# Editing a minibinder against the mite allergen Gly d 2.02

The starting design is a 73-residue minibinder that lays two of its three helices against Gly d 2.02, a group 2 allergen of the mite Glycyphagus domesticus.

Target sequence: GKMKFKDCGKGEVTELDITDCSGDFCVIHRGKPLTLEAKFAANQDTTKATIKVLAKVAGTPIQVPGLETDGCKFVKCPIKKGDPIDFKYTTTVPAILPKVKAEVTAELVGDHGVLACGRFGRQVE

Starting design: SNPLFQAVMQLLAAAVEQDEEGFTIDEVRRFIRRADELLAEARASPENQDELIRFLEQLRSVLKRKLRELEAQ

This is the structural model for those sequences.
Amino acid sequence: GKMKFKDCGKGEVTELDITDCSGDFCVIHRGKPLTLEAKFAANQDTTKATIKVLAKVAGTPIQVPGLETDGCKFVKCPIKKGDPIDFKYTTTVPAILPKVKAEVTAELVGDHGVLACGRFGRQVE
Amino acid sequence: SNPLFQAVMQLLAAAVEQDEEGFTIDEVRRFIRRADELLAEARASPENQDELIRFLEQLRSVLKRKLRELEAQ
Repeated sequence: GKMKFKDCGKGEVTELDITDCSGDFCVIHRGKPLTLEAKFAANQDTTKATIKVLAKVAGTPIQVPGLETDGCKFVKCPIKKGDPIDFKYTTTVPAILPKVKAEVTAELVGDHGVLACGRFGRQVE
Repeated sequence: SNPLFQAVMQLLAAAVEQDEEGFTIDEVRRFIRRADELLAEARASPENQDELIRFLEQLRSVLKRKLRELEAQ
């Protein structure tokens, strides 16, 4: 459902929807499919779109391993400035992920910088 | 299942959880030692572990910076 999120870009994302989540906190179920949908207008011409999912450790965001990073598998590349983008990312939550609460930063990065960025709370169950 | 990936994710989760509670010098040193052990395992693997190596190097760097901060207090 529709998620409340904290902007970490320049307001590019107009809507964030995550399967079986709503409001400002998302409970993610291990072993279940998860679809994240983000809507934004492209702020640059870019040949690539790199997905970054970051967890904070000791004040520094660190990219979580094991997730797809090639956003061009989910949107058509190259992207032109002004293109309306409906970014849909589907994955299965690994059964091994620990049951912790965390703030997650998800961003999409193009040739010239951040295309879209959002922060939201999540707990793996 | 990939036991190395499992161990790396367990390290990340433990580090995130401990960061919320607050690190001590001894805890950071233990996390660094664990990251070094997993790095050695990943580098010795016959499989391509480049993603896990990059992650472990980044985590180790962050933890070493945190250790320096704590030791300076």

On binder helix 1, F5, M9 and L12 cover the target loop V64 to G66, while Q6, M9 and A13 meet the target loop I96 to P98. Helix 3 follows target residues V57 to G66. Below, residues belong to the binder unless marked as the target's. All structures and outcomes here are computed predictions, untested by experiment.

## Round 1: E20→R + V28→L + Q58→S

The model finds this design slightly more likely to bind, and the edits are kept. On helix 1, R20 rests against target K101, which glutamate only grazed. On helix 3, the short serine largely withdraws from target I62, while position 28 on helix 2 stays outside the interface. Arginine's reach may help, but no edit is isolated.

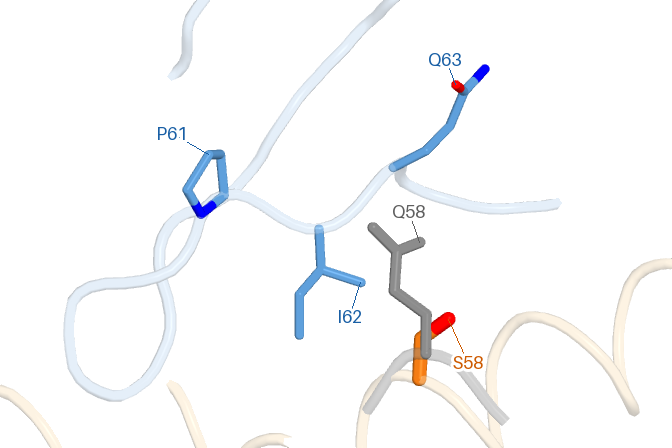
Q58→S beside target P61, I62 and Q63, with the old side chain gray, the new one orange and target residues blue. In every panel, a dashed line is a polar contact in that particular model; only those that persist from model to model count as bonds in the text.

## Round 2: Q6→I + E17→W + R65→I

These edits are predicted to destabilize the complex and are dropped. On helix 1, W17 gains contact with target V100, but I6 nearly loses target I96. On helix 3, isoleucine cannot replace the hydrogen bond from R65 to target T60. The losses may outweigh the added nonpolar contact.

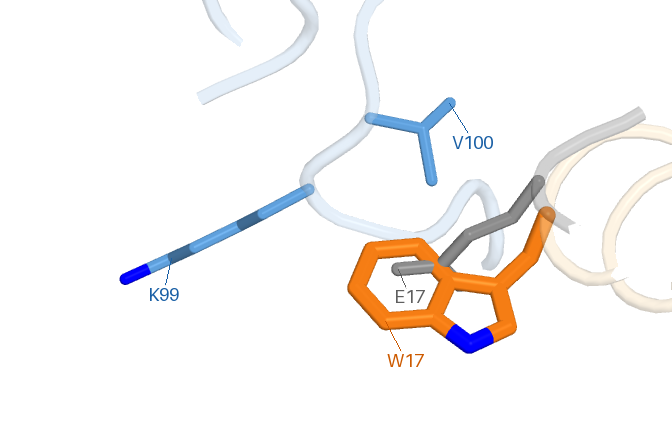
E17→W beside target K99 and V100.

## Round 3: F23→V + K66→Y

By the model, binding becomes less likely, so neither edit stays. Shrinking loop residue 23 removes its light touch on target V57 and A58, while Y66 meets target A58 as lysine did. Helix 1 trades several contacts, including that of A13 with target P98, which suggests a shift in seating.

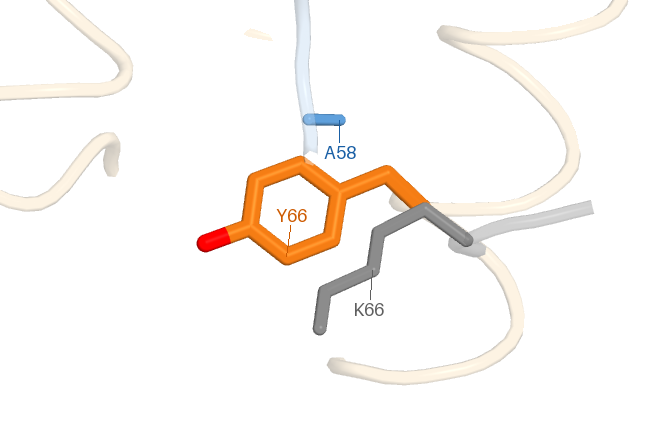
K66→Y beside target A58.

## Round 4: E17→L + R20→E

Predicted stability is about unchanged, and the best design so far stands. L17 only brushes target V100, and E20 loosens the contact with target K101. Unless leucine compensates, R20 appears to contribute little at this stage.

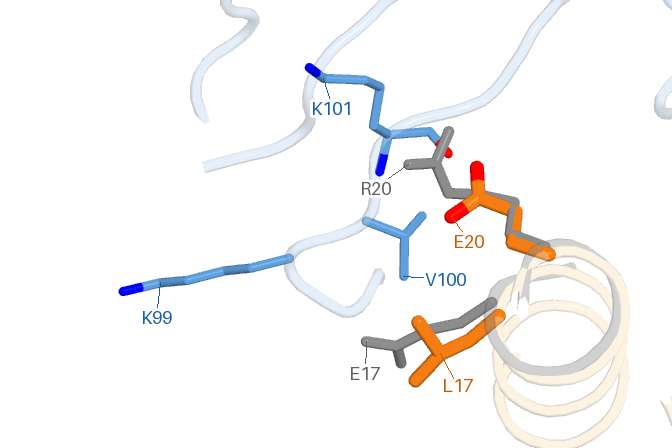
E17→L + R20→E beside target K99, V100 and K101.

## Round 5: D19→I + E51→V + R65→Q

The model rates this variant less likely to bind, and it is discarded. Hydrogen bonds vanish from D19 to the target A58 backbone, E51 to the target G66 backbone, and R65 to target T60. The binder sits differently, with V51 now against target V57, T60 and I62. Those polar anchors plausibly help hold the helices in register.

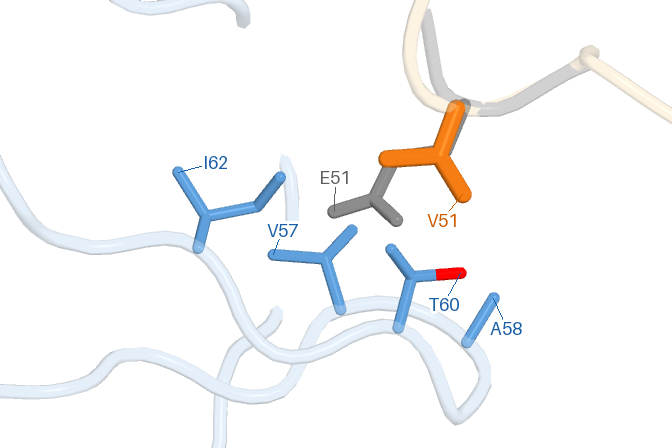
E51→V beside target V57, A58, T60 and I62, with the old binder laid onto the new pose.

## Round 6: M9→I + A13→I + F55→I

A large destabilization is predicted, and the edits are rejected. Previously, M9 met target P65 and L97, A13 met target P98, and F55 covered target I62 and P65. The model now cannot place the binder reliably. Isoleucine branches close to the backbone and may fit this closely packed face poorly.

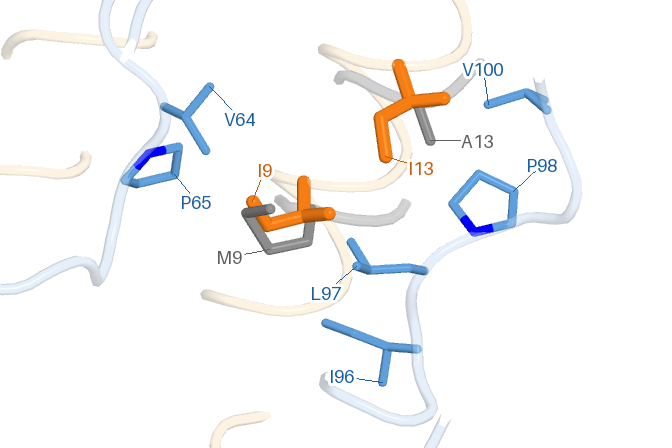
M9→I + A13→I near target V64, P65, L97 and P98.

## Round 7: Q6→R + F55→T + K64→R

This set is predicted to stabilize the complex slightly and carries forward. R6 retains target I96, and position 64 makes no lasting contact. T55 keeps target P65 but releases target I62, which L12 now reaches. F5 and A15 also gain contacts, so removing the ring from helix 3 may let helix 1 settle closer.

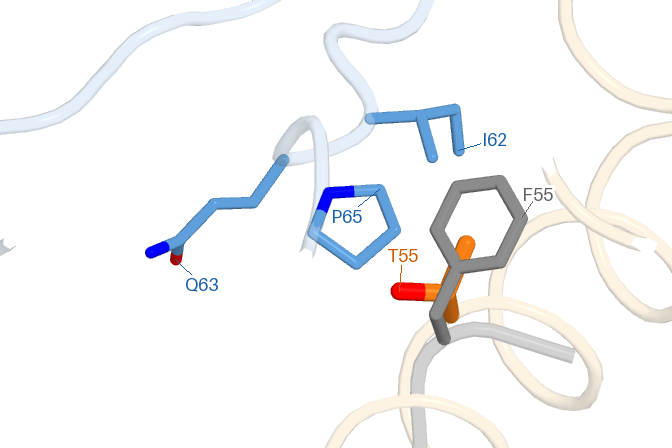
F55→T beside target I62, Q63 and P65.

## Round 8: L12→W + F23→Y

Binding is far less likely by the model, and both edits are dropped. L12 had rested on target I62 and V64, and F23 on target V57. No dependable arrangement remains. Tryptophan may be too bulky for the middle of the interface, although tyrosine's added hydroxyl could also matter.

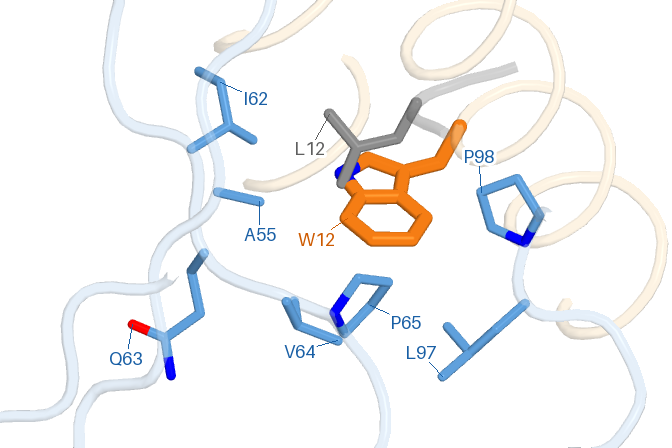
L12→W near target A55, I62, V64 and L97.

## Round 9: R6→Q + V62→A

The pair makes binding more likely, by the model, and gives a new best design so far. Position 6 touches target I96 either way. On helix 3, A62 keeps target T60 and gives up target V57. Elsewhere, R20 gains a hydrogen bond to the target K101 backbone, despite bringing two positive charges close. A smaller residue at 62 may permit a snugger fit.

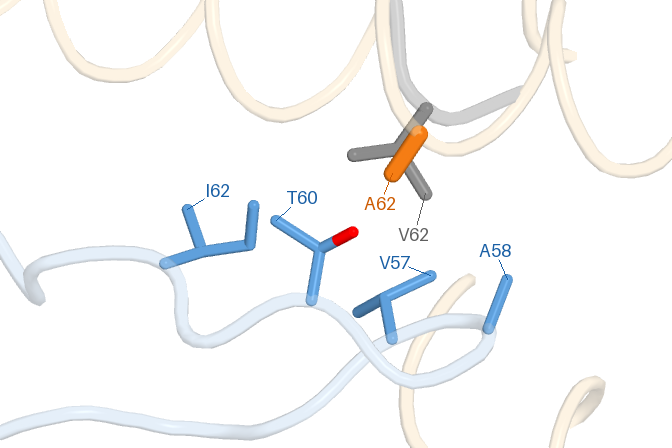
V62→A beside target V57, A58, T60 and I62.

## Round 10: A14→S + E21→K + S58→T

The predicted likelihood of binding hardly moves, and the edits are not adopted. Positions 14 and 21 on helix 1 remain off the interface, while T58 only skims target T60 to I62. New packing elsewhere may offset lost hydrogen bonds from R20 and T55 to the backbone of target K101 and Q63, respectively.

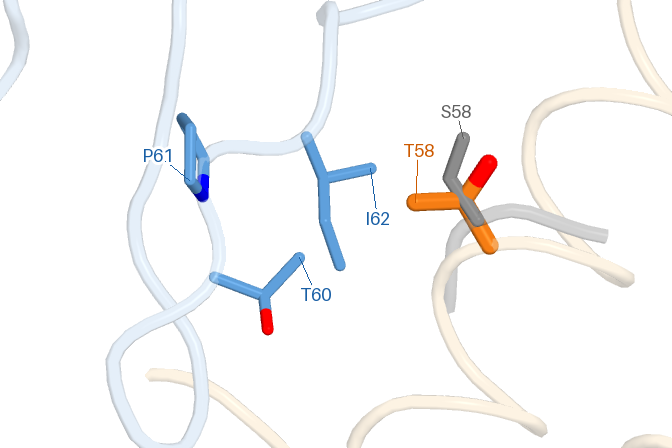
S58→T beside target T60, P61 and I62.

## Round 11: R20→E + T55→V + A62→V

The model predicts a less stable complex, so this set is left behind. V55 resembles threonine in shape and still meets target P65, but lacks the hydroxyl that bonded to the target Q63 backbone. E20 loses the bond to target K101. V62 adds contact with target V57 and A58, yet the extra packing does not rescue the design.

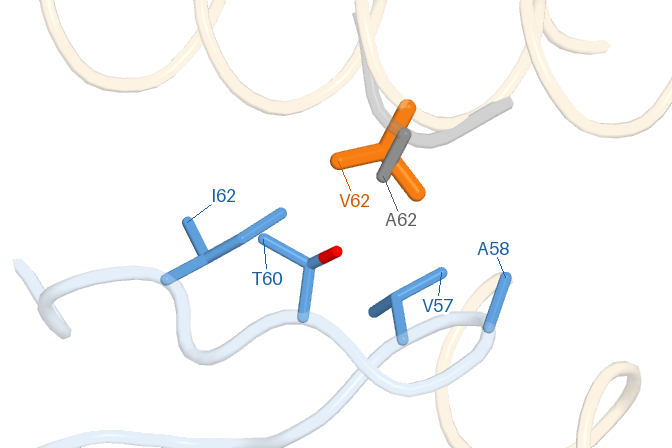
A62→V beside target V57, A58, T60 and I62.

## Round 12: M9→L + D19→E + S58→Q

This design is less likely to bind, by the model, and is set aside. L9 exchanges target V64 for target L97. The longer E19 keeps its bond to target A58 but leaves target V57, and Q58 presses on target I62 again. R20 and T55 lose their backbone hydrogen bonds, but that cost nothing overall in round 10, so the cause is uncertain.

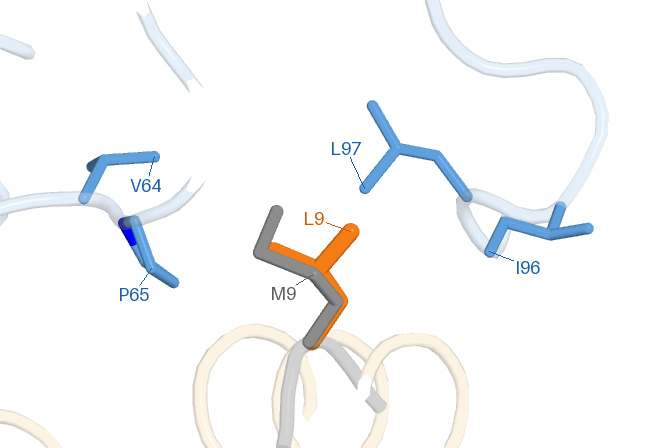
M9→L beside target V64, P65, I96 and L97.

## Round 13: P3→A + Q6→R + A40→S

A slight stabilization is predicted, and all three edits are retained. Positions 3 on helix 1 and 40 on helix 2 lie outside the interface, and R6 meets target I96 as glutamine did. V16 gains target A102, and the close approach of charges between R20 and target K101 eases. The edited residues' own contacts do not explain the gain.

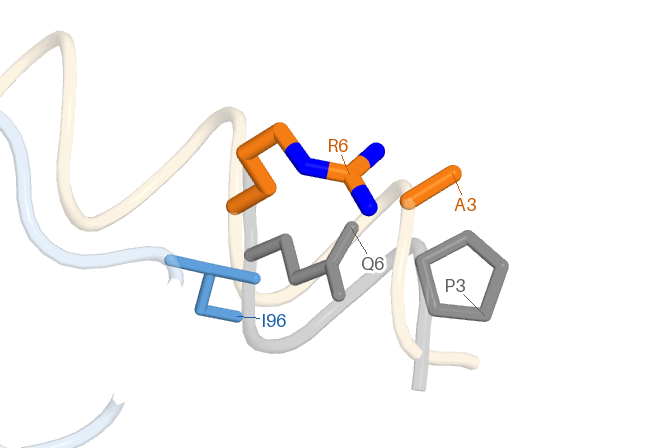
Q6→R + P3→A, shown with target I96.

## Round 14: F5→L + A13→Y + D19→W

These edits are predicted to destabilize the complex greatly and are abandoned. W19 spreads over target K56 to A58 but forfeits aspartate's backbone hydrogen bond. L5 loses target I96, Y13 reaches target V64 and L97, and M9 leaves target P65 and L97. The large rings may push helix 1 out of position.

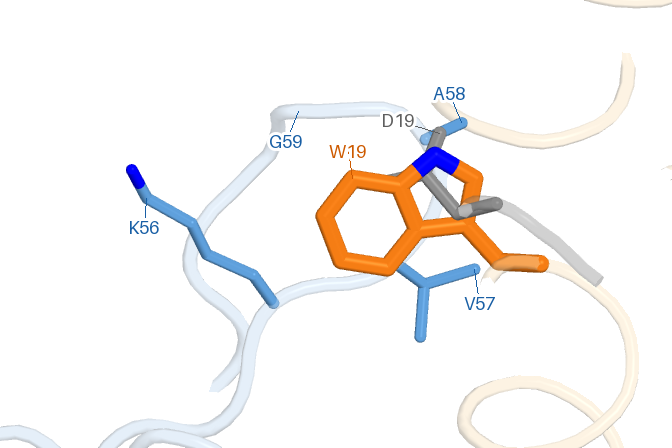
D19→W beside target K56, V57, A58 and G59.

## Round 15: F5→L + L12→M + E51→R

By the model, binding is about as likely as before, and the best design so far is unchanged. L5 again loses target I96, while flexible M12 adds target A55 and Q63. R51 bonds to target T69 in place of target G66. Gains and losses seem to balance.

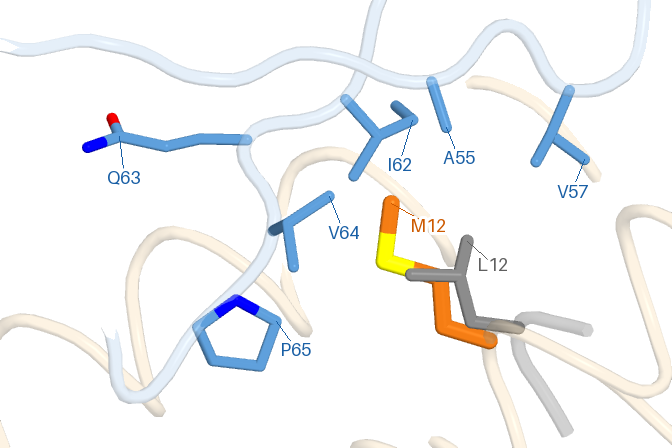
L12→M beside target A55, I62, Q63 and V64.

## Round 16: L52→F + T55→M + A62→L

The model makes this variant far less likely to bind, and it is not kept. L52 and T55 had touched target P65, with T55 also bonding to target Q63, and A62 had met target T60. The binder now has no reliable placement. All three edits enlarge side chains on helix 3, so crowding is a plausible cause.

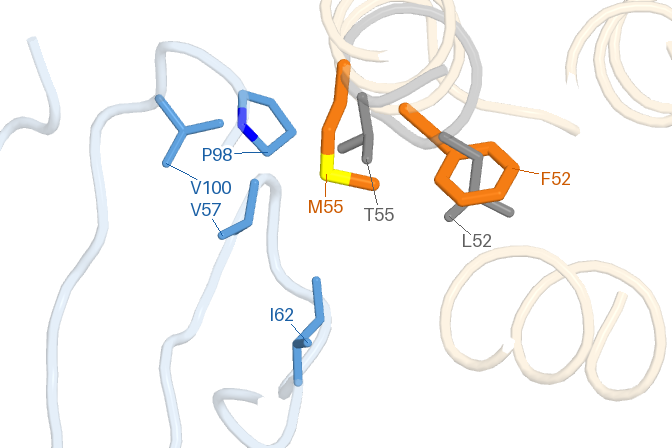
T55→M + L52→F with target V57, I62, P98 and V100, the old binder laid onto the new pose.

## The final design and what the target wants

The best design overall comes from round 13 and is, by the model, far more likely to bind than the start. It carries P3→A + Q6→R + E20→R + V28→L + A40→S + F55→T + Q58→S + V62→A + K64→R.

Final design: SNALFRAVMQLLAAAVEQDREGFTIDELRRFIRRADELLSEARASPENQDELIRTLESLRSALRRKLRELEAQ

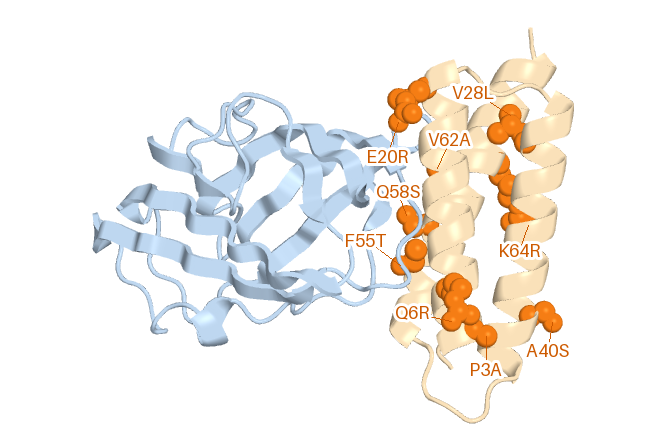
The final complex, with the target pale blue, the binder pale orange and side chains that differ from the start as orange spheres.

The predictions favor a nonpolar core, with F5, M9, L12, A13 and L52 covering target I62, V64, P65 and I96 to P98. Methionine at 12 and leucine at 5 appear tolerated. Along helix 3 they favor compact residues: threonine at 55, serine or threonine at 58, and alanine at 62.

They also favor polar side chains that bond to the target backbone: D19 to target A58, R20 to target K101, E51 to target G66 and T55 to target Q63. R65 adds a bond to target T60.

The model disfavors designs that exchange these anchors for nonpolar residues or add much bulk at 12, 13 or 62. Because the edits come in groups, each preference for a single position remains an inference.